# Fitting a minibinder to tRNA-uridine aminocarboxypropyltransferase

A leucine sits on a loop of this target, a greasy side chain in a stretch that also holds a histidine and a proline. The protein is tRNA-uridine aminocarboxypropyltransferase from Gammaproteobacteria, possibly just one domain of it, and the binder has 63 residues. Every structure and outcome here reflects a model's prediction, with nothing measured at the bench.

Target sequence: MARQRCSRCKRPISTCLCADIVAATNTWPLVILQDLREATHPLGTARLASLSYSDCLLQTLAVKQDVLPSLPENCVLIYPGDESLPVEELREHSPRPLVFLDASWRRSRKMLYTWPMLQSLPRFSLNAVPVSRYRIRRASEPDALSTLEAIVYTLQELEGRKVTHQRVLQAMDRMIDRQIEHMGADVYQRNYR

Starting binder: MSKELMENMRAYIIFMQGGVSFEAQLKYFSKVSKDDIRKMAEIFSPFFEDYPEYKELFDELLK

That leucine is target L43. At the outset, the binder's first helix lies against it and against target Y134, I176 and I180, while the third helix meets target H41, P42 and M183. Each mutant is compared with the baseline, the best design up to that point.

## The first two helices and the loop between them

What do F22→Y and A24→W do in the binder's second helix? Together they are predicted to be neutral, so the baseline stays. Y22 only grazes target W105, where phenylalanine had no steady partner. A24 brushed target D143, and the larger tryptophan rests on target A139, E141 and A144. Extra contact alone brings no evident gain.

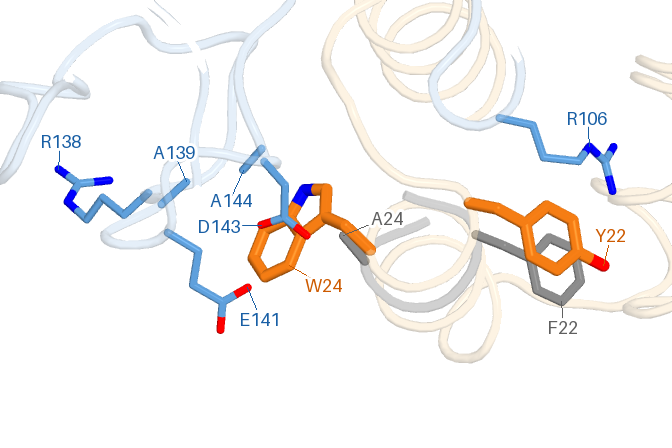
A24→W and F22→Y near target A139, E141, D143 and A144, with old side chains gray, new ones orange and target residues blue. Each close-up shows one of several predicted models, with close polar atoms joined by dashes; the text goes by what most predictions agree on, which may be fewer bonds.

How about R10→N in the first helix, with F44→W in the third? This mutant badly underperforms in silico, and the model cannot place it reliably. R10 lay along target Y134, I176 and I180 and formed a salt bridge with D177, while F44 touched target L43 and M183. Asparagine gives up reach and charge, and tryptophan adds bulk, so either could be responsible.

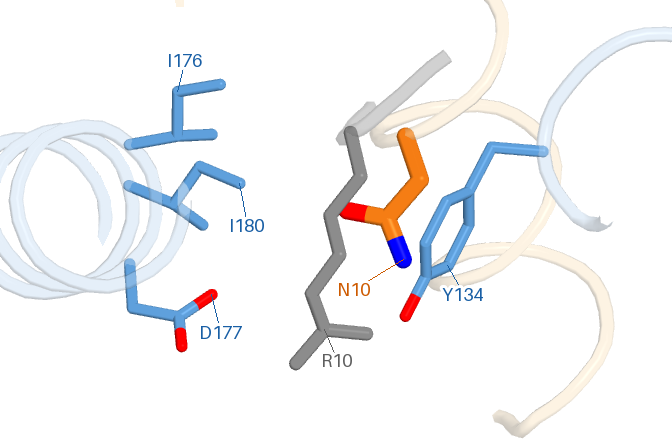
R10→N beside target Y134, I176, D177 and I180.

Can the binder take Q17→S at the end of its first helix and S21→D in the following loop? The pair is predicted to be deleterious, with no dependable pose. Q17 hydrogen-bonded to the backbone of target L43 and T45, and S21 to target D143. Serine may be too short to keep that network, and aspartate would put like charges together.

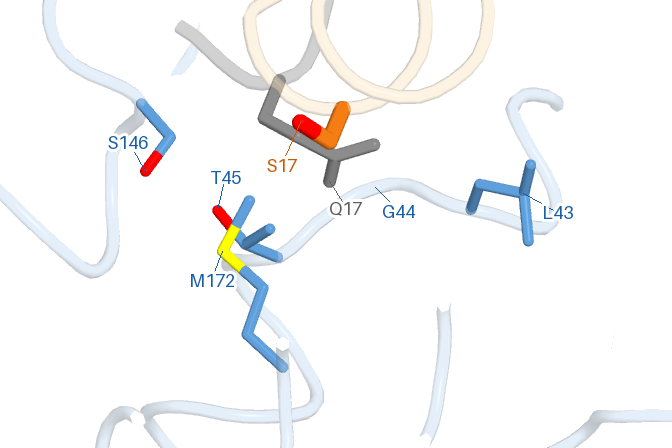
Q17→S beside target L43, G44 and T45.

What happens with R10→H and, in the third helix, E42→A? The predicted effect is neutral, and neither is kept. Histidine loses the salt bridge but still lies on target Y134 and I176, and it hydrogen-bonds to target D173. Alanine drops E42's hydrogen bonds to target R190 and N191. Neither that salt bridge nor those bonds appear essential.

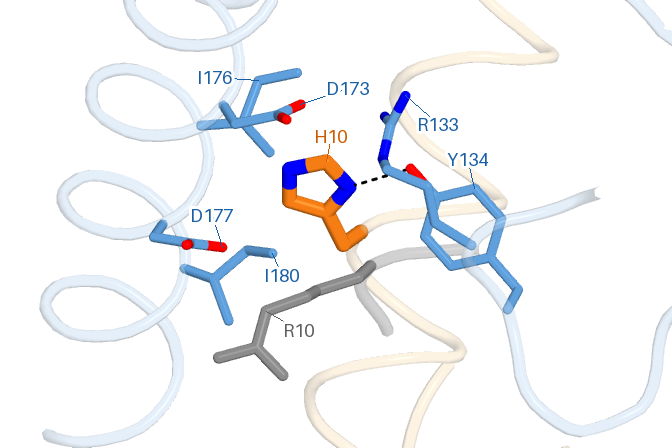
R10→H among target Y134, D173, I176 and D177.

## Around the target's L43 and M183

Where does K31→T, in a binder loop, lead when paired with F44→M? It leads to a better predicted binder, and both changes enter the baseline. Neither residue at 31 has a steady contact, and M44 merely skims target L43, where phenylalanine packed on L43 and M183. Elsewhere, binder M1 and M6 reach target I180 and F15 finds target Y134, though S21 loses its bond to target D143. A flexible methionine may let the helices settle differently, but the pair shares the credit.

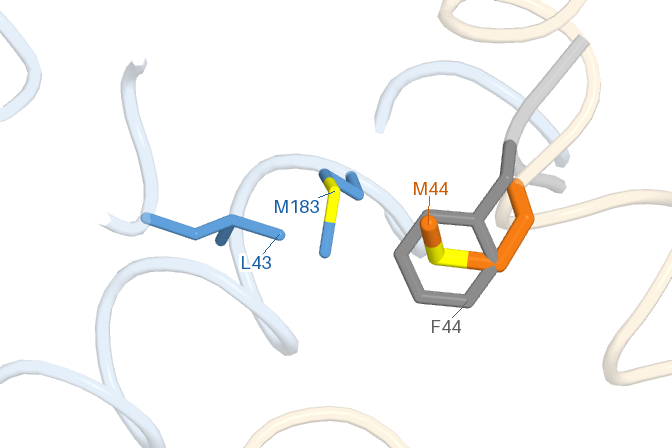
F44→M next to target L43 and M183.

What if aspartates go in at two places, S21→D and F47→D? The prediction is strongly deleterious, and no convincing pose emerges. S21 now only brushes target E141, while F47, in the third helix, covers target P42 and M183. One new charge would face an acidic loop and the other a hydrophobic surface, both plausibly costly.

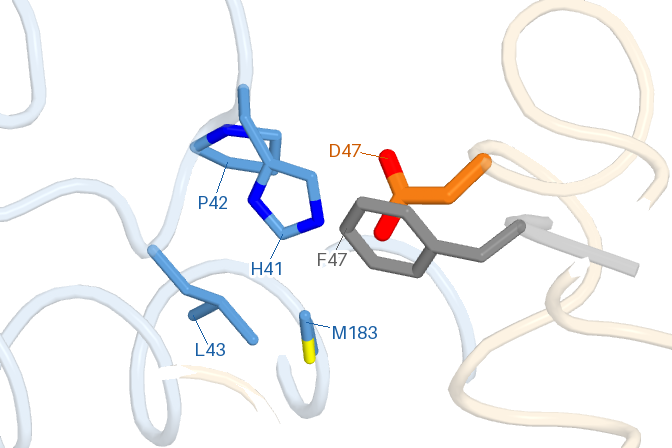
F47→D near target H41, P42, L43 and M183.

How does the binder respond to M9→L in the first helix and G19→I just beyond it? It underperforms in silico. Leucine keeps methionine's contact with target I180. G19 sat lightly against target A144, but isoleucine lands on target Y79, P80, L101, W105 and S108 in a shifted pose, and Q17 loses its bond to the target's L43 backbone. The new hydrophobic contacts apparently do not pay for the rearrangement.

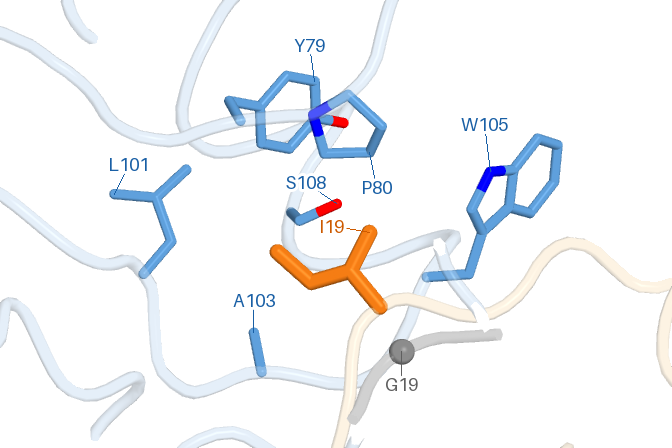
G19→I near target Y79, P80, L101, W105 and S108, with the old binder laid onto the new pose.

What comes of M44→F and P46→I, both in the third helix? The result is a poorer predicted binder. M44 skimmed target L43 and P46 skimmed target R190, whereas both replacements press on target M183. Binder F15 loses target Y134, a contact that arrived along with M44, so phenylalanine may be undoing that arrangement.

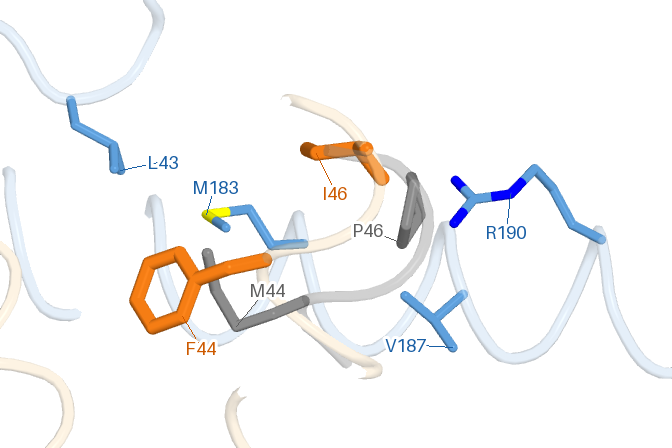
M44→F and P46→I around target L43, M183, V187 and R190.

And P46→I with N8→Y in the first helix? This combination outperforms the baseline in silico and replaces it. Position 8 has no steady contact before or after, while I46 again moves onto target M183, a natural partner for a branched hydrocarbon. Binder Y51 and Y54 gain target P42 and L43, respectively. Isoleucine thus looks compatible with M44, although tyrosine's share of the gain is unknown.

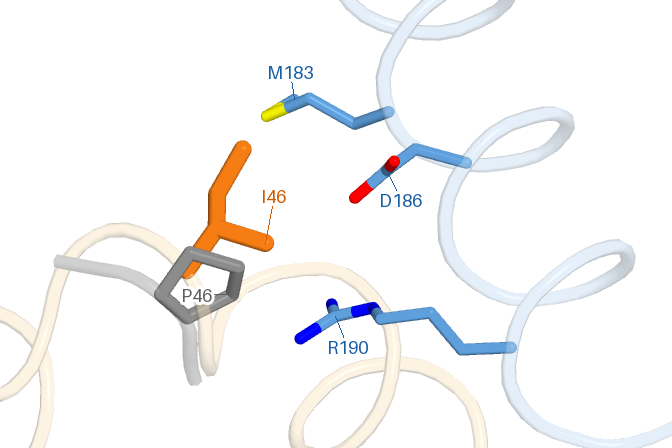
P46→I beside target M183, D186 and R190.

## Along the target's E141–T147 stretch

What is the effect of Q17→S with F48→Y in the third helix? It is predicted to be highly deleterious. Position 48 stays off the target either way. Residue 17 trades its bond to the target's L43 backbone for one from its own backbone to target T147. Binder G18 and S21 also lose hydrogen bonds to target L145 and E141, which suggests a disturbed loop.

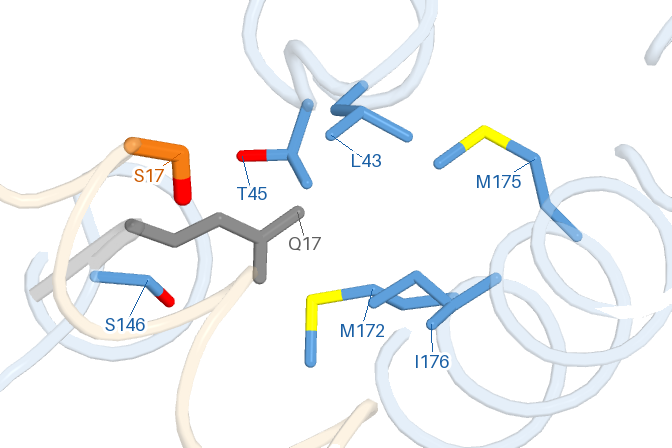
Q17→S near target L43, T45 and S146.

How do two lysines, A24→K and T31→K, fare? They are predicted to be beneficial and are carried forward, returning position 31 to its starting residue. A24 hardly reached target E141, but K24 forms a salt bridge with target D143 and hydrogen-bonds to the P142 backbone. K31 grazes target I136, where threonine had no steady contact, and binder Y8 now packs there. A positive charge plausibly suits this acidic loop, though the lysines are not tested separately. The G18 and S21 bonds vanish here too, so losing them need not be costly.

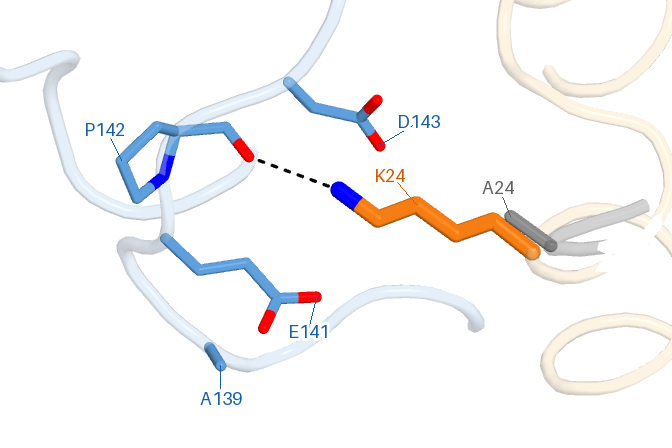
A24→K beside target E141, P142 and D143.

What about two loop changes, G19→I and V32→L? The mutant is a much poorer predicted binder, with no reliable placement. G19 only brushed target A144, and V32 target I136, so lost contacts explain little. Glycine can adopt backbone angles that isoleucine resists, which may matter in this loop.

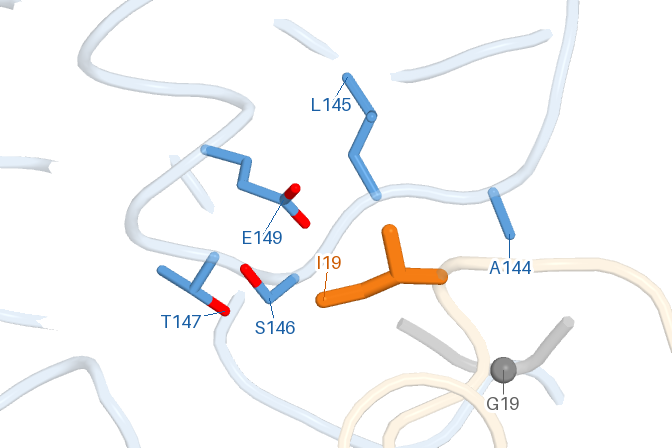
G19→I near target A144, L145 and S146, with the mutant laid onto the earlier pose.

What follows from combining M9→L with Q17→S? The design underperforms heavily in silico. L9 still meets target I180. Q17 packed on target L43, while serine hydrogen-bonds to that residue's backbone and contacts target S146 and T147. Binder A11 and F15 come off target Y134, and R10 off target D173. Serine can evidently make bonds here, but it may seat the helix less well.

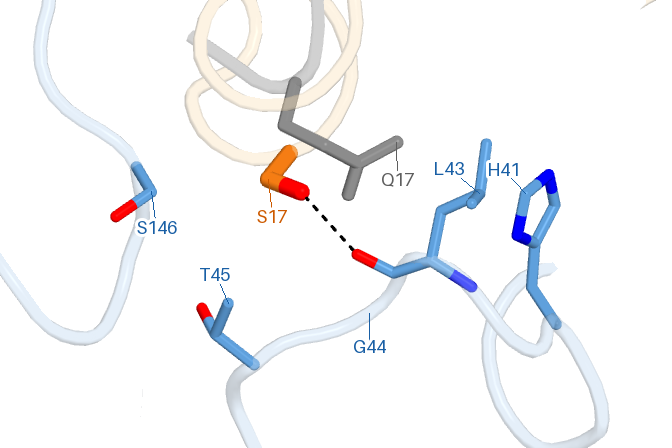
Q17→S near target L43, T45 and S146.

Does E7→D in the first helix go with G19→I? The predicted effect is severely deleterious, leaving the pose uncertain. E7 had only a glancing contact with target R135, as G19 did with target A144. All three mutants carrying I19 lose ground with different partners, which casts suspicion on the isoleucine without isolating it.

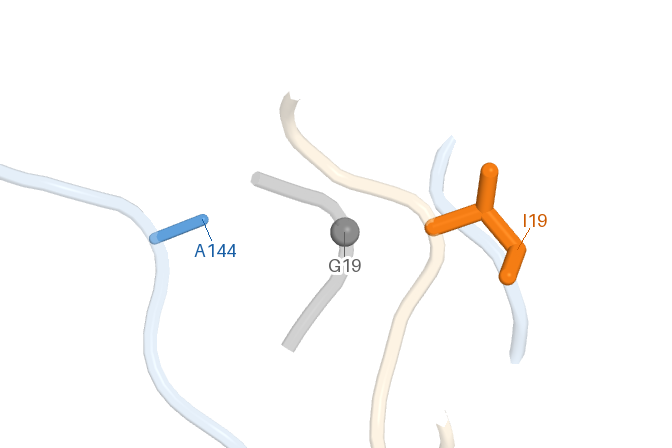
G19→I beside target A144, with the mutant laid onto the earlier pose.

## The hydrophobic faces of the first and third helices

How do V20→W in the loop and F47→L in the third helix play out? They make a far poorer predicted binder. Valine packed on target D143, while tryptophan only skims D143 and A144. Leucine holds target P42 and M183 but lacks phenylalanine's contact with L43. Binder R10 also leaves target D173 and I176. A smaller residue at 47 may underfill its site, or tryptophan may displace the binder.

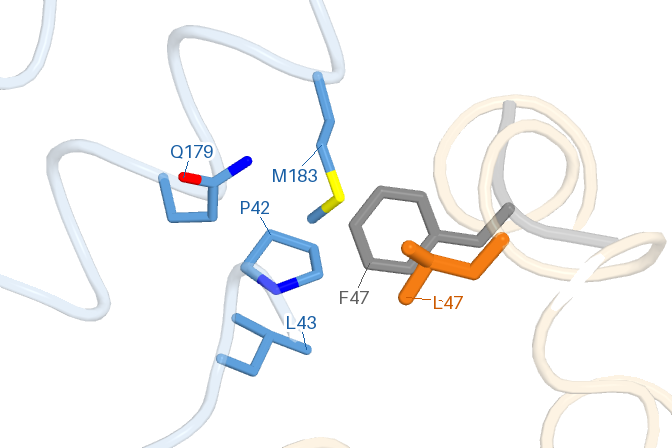
F47→L among target P42, L43 and M183.

What do I14→Q in the first helix and M44→K in the third bring? The pair is predicted to be very deleterious, and the model settles on no firm pose. I14 nestled among target Y134, M172 and I176, and M44 had come to rest on target M183. Polar groups would probably pay to shed water against these oily surfaces.

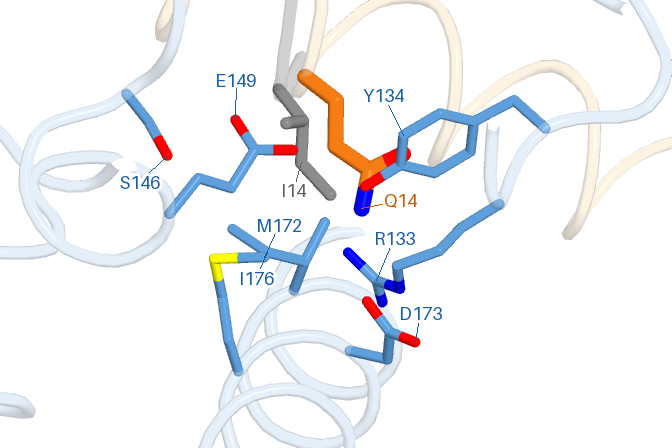
I14→Q near target Y134, M172 and I176, with the mutant laid onto the earlier pose.

What about M9→Y with S45→D in the third helix? This mutant underperforms by a wide margin in silico and lacks a trustworthy pose. M9 lay on target I180, and S45 grazed target V187. A rigid ring could crowd the first spot, and a charge could sit poorly by the valine.

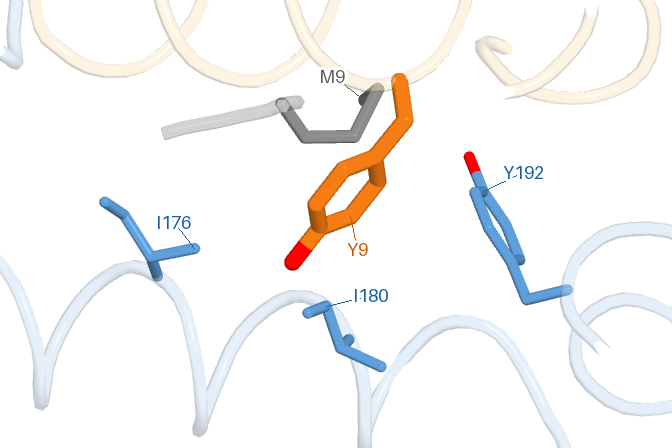
M9→Y near target I176, I180 and Y192.

How does M6→R in the first helix work with F47→I? It is a much poorer predicted binder, again without a credible pose. M6 packed on target D177, I180 and E181, and F47 spanned target P42, L43 and M183. Arginine might have suited the two acids, but any such benefit is hidden, perhaps by the loss of methionine's packing or phenylalanine's ring.

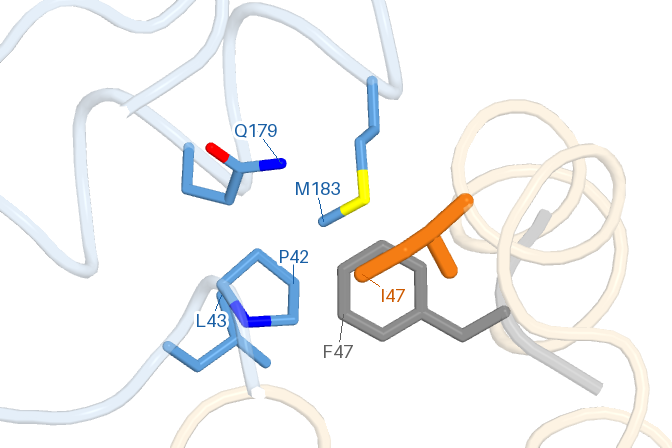
F47→I among target P42, L43 and M183.

## What this target wants

The best design carries N8→Y, A24→K, F44→M and P46→I. It far outperforms the starting binder in silico, and its interface is modelled with confidence.

Final binder: MSKELMEYMRAYIIFMQGGVSFEKQLKYFSKVSKDDIRKMAEIMSIFFEDYPEYKELFDELLK

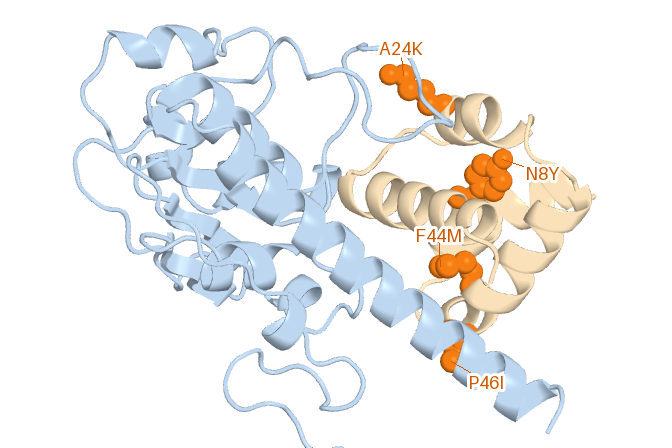
The final complex, with the target pale blue, the binder pale orange and side chains that differ from the start as orange spheres.

The predictions favor hydrophobic cover from two binder helices. On the first, M6, M9, I13 and I14 cover the target's I176 and I180 region, while Y8 and F15 reach target I136. On the third, I43, a flexible M44 and a branched I46 gather around target M183, and aromatic F47 bridges to target P42 and L43. Binder Y51 and Y54 extend that cover to target H41.

Around this core, the predictions favor positive charges facing target acids: K24 at target D143 and R10 at target D177, although histidine appears tolerated at 10. They also favor keeping a long Q17 against target L43 and a glycine at 19.

Because the changes came in pairs, the cautions are inferences. The predictions argue against aspartate at binder position 21, bulky residues at 19 and 20, serine at 17, aromatic rings at 44, giving up the ring at 47, and polar or charged groups on the hydrophobic faces.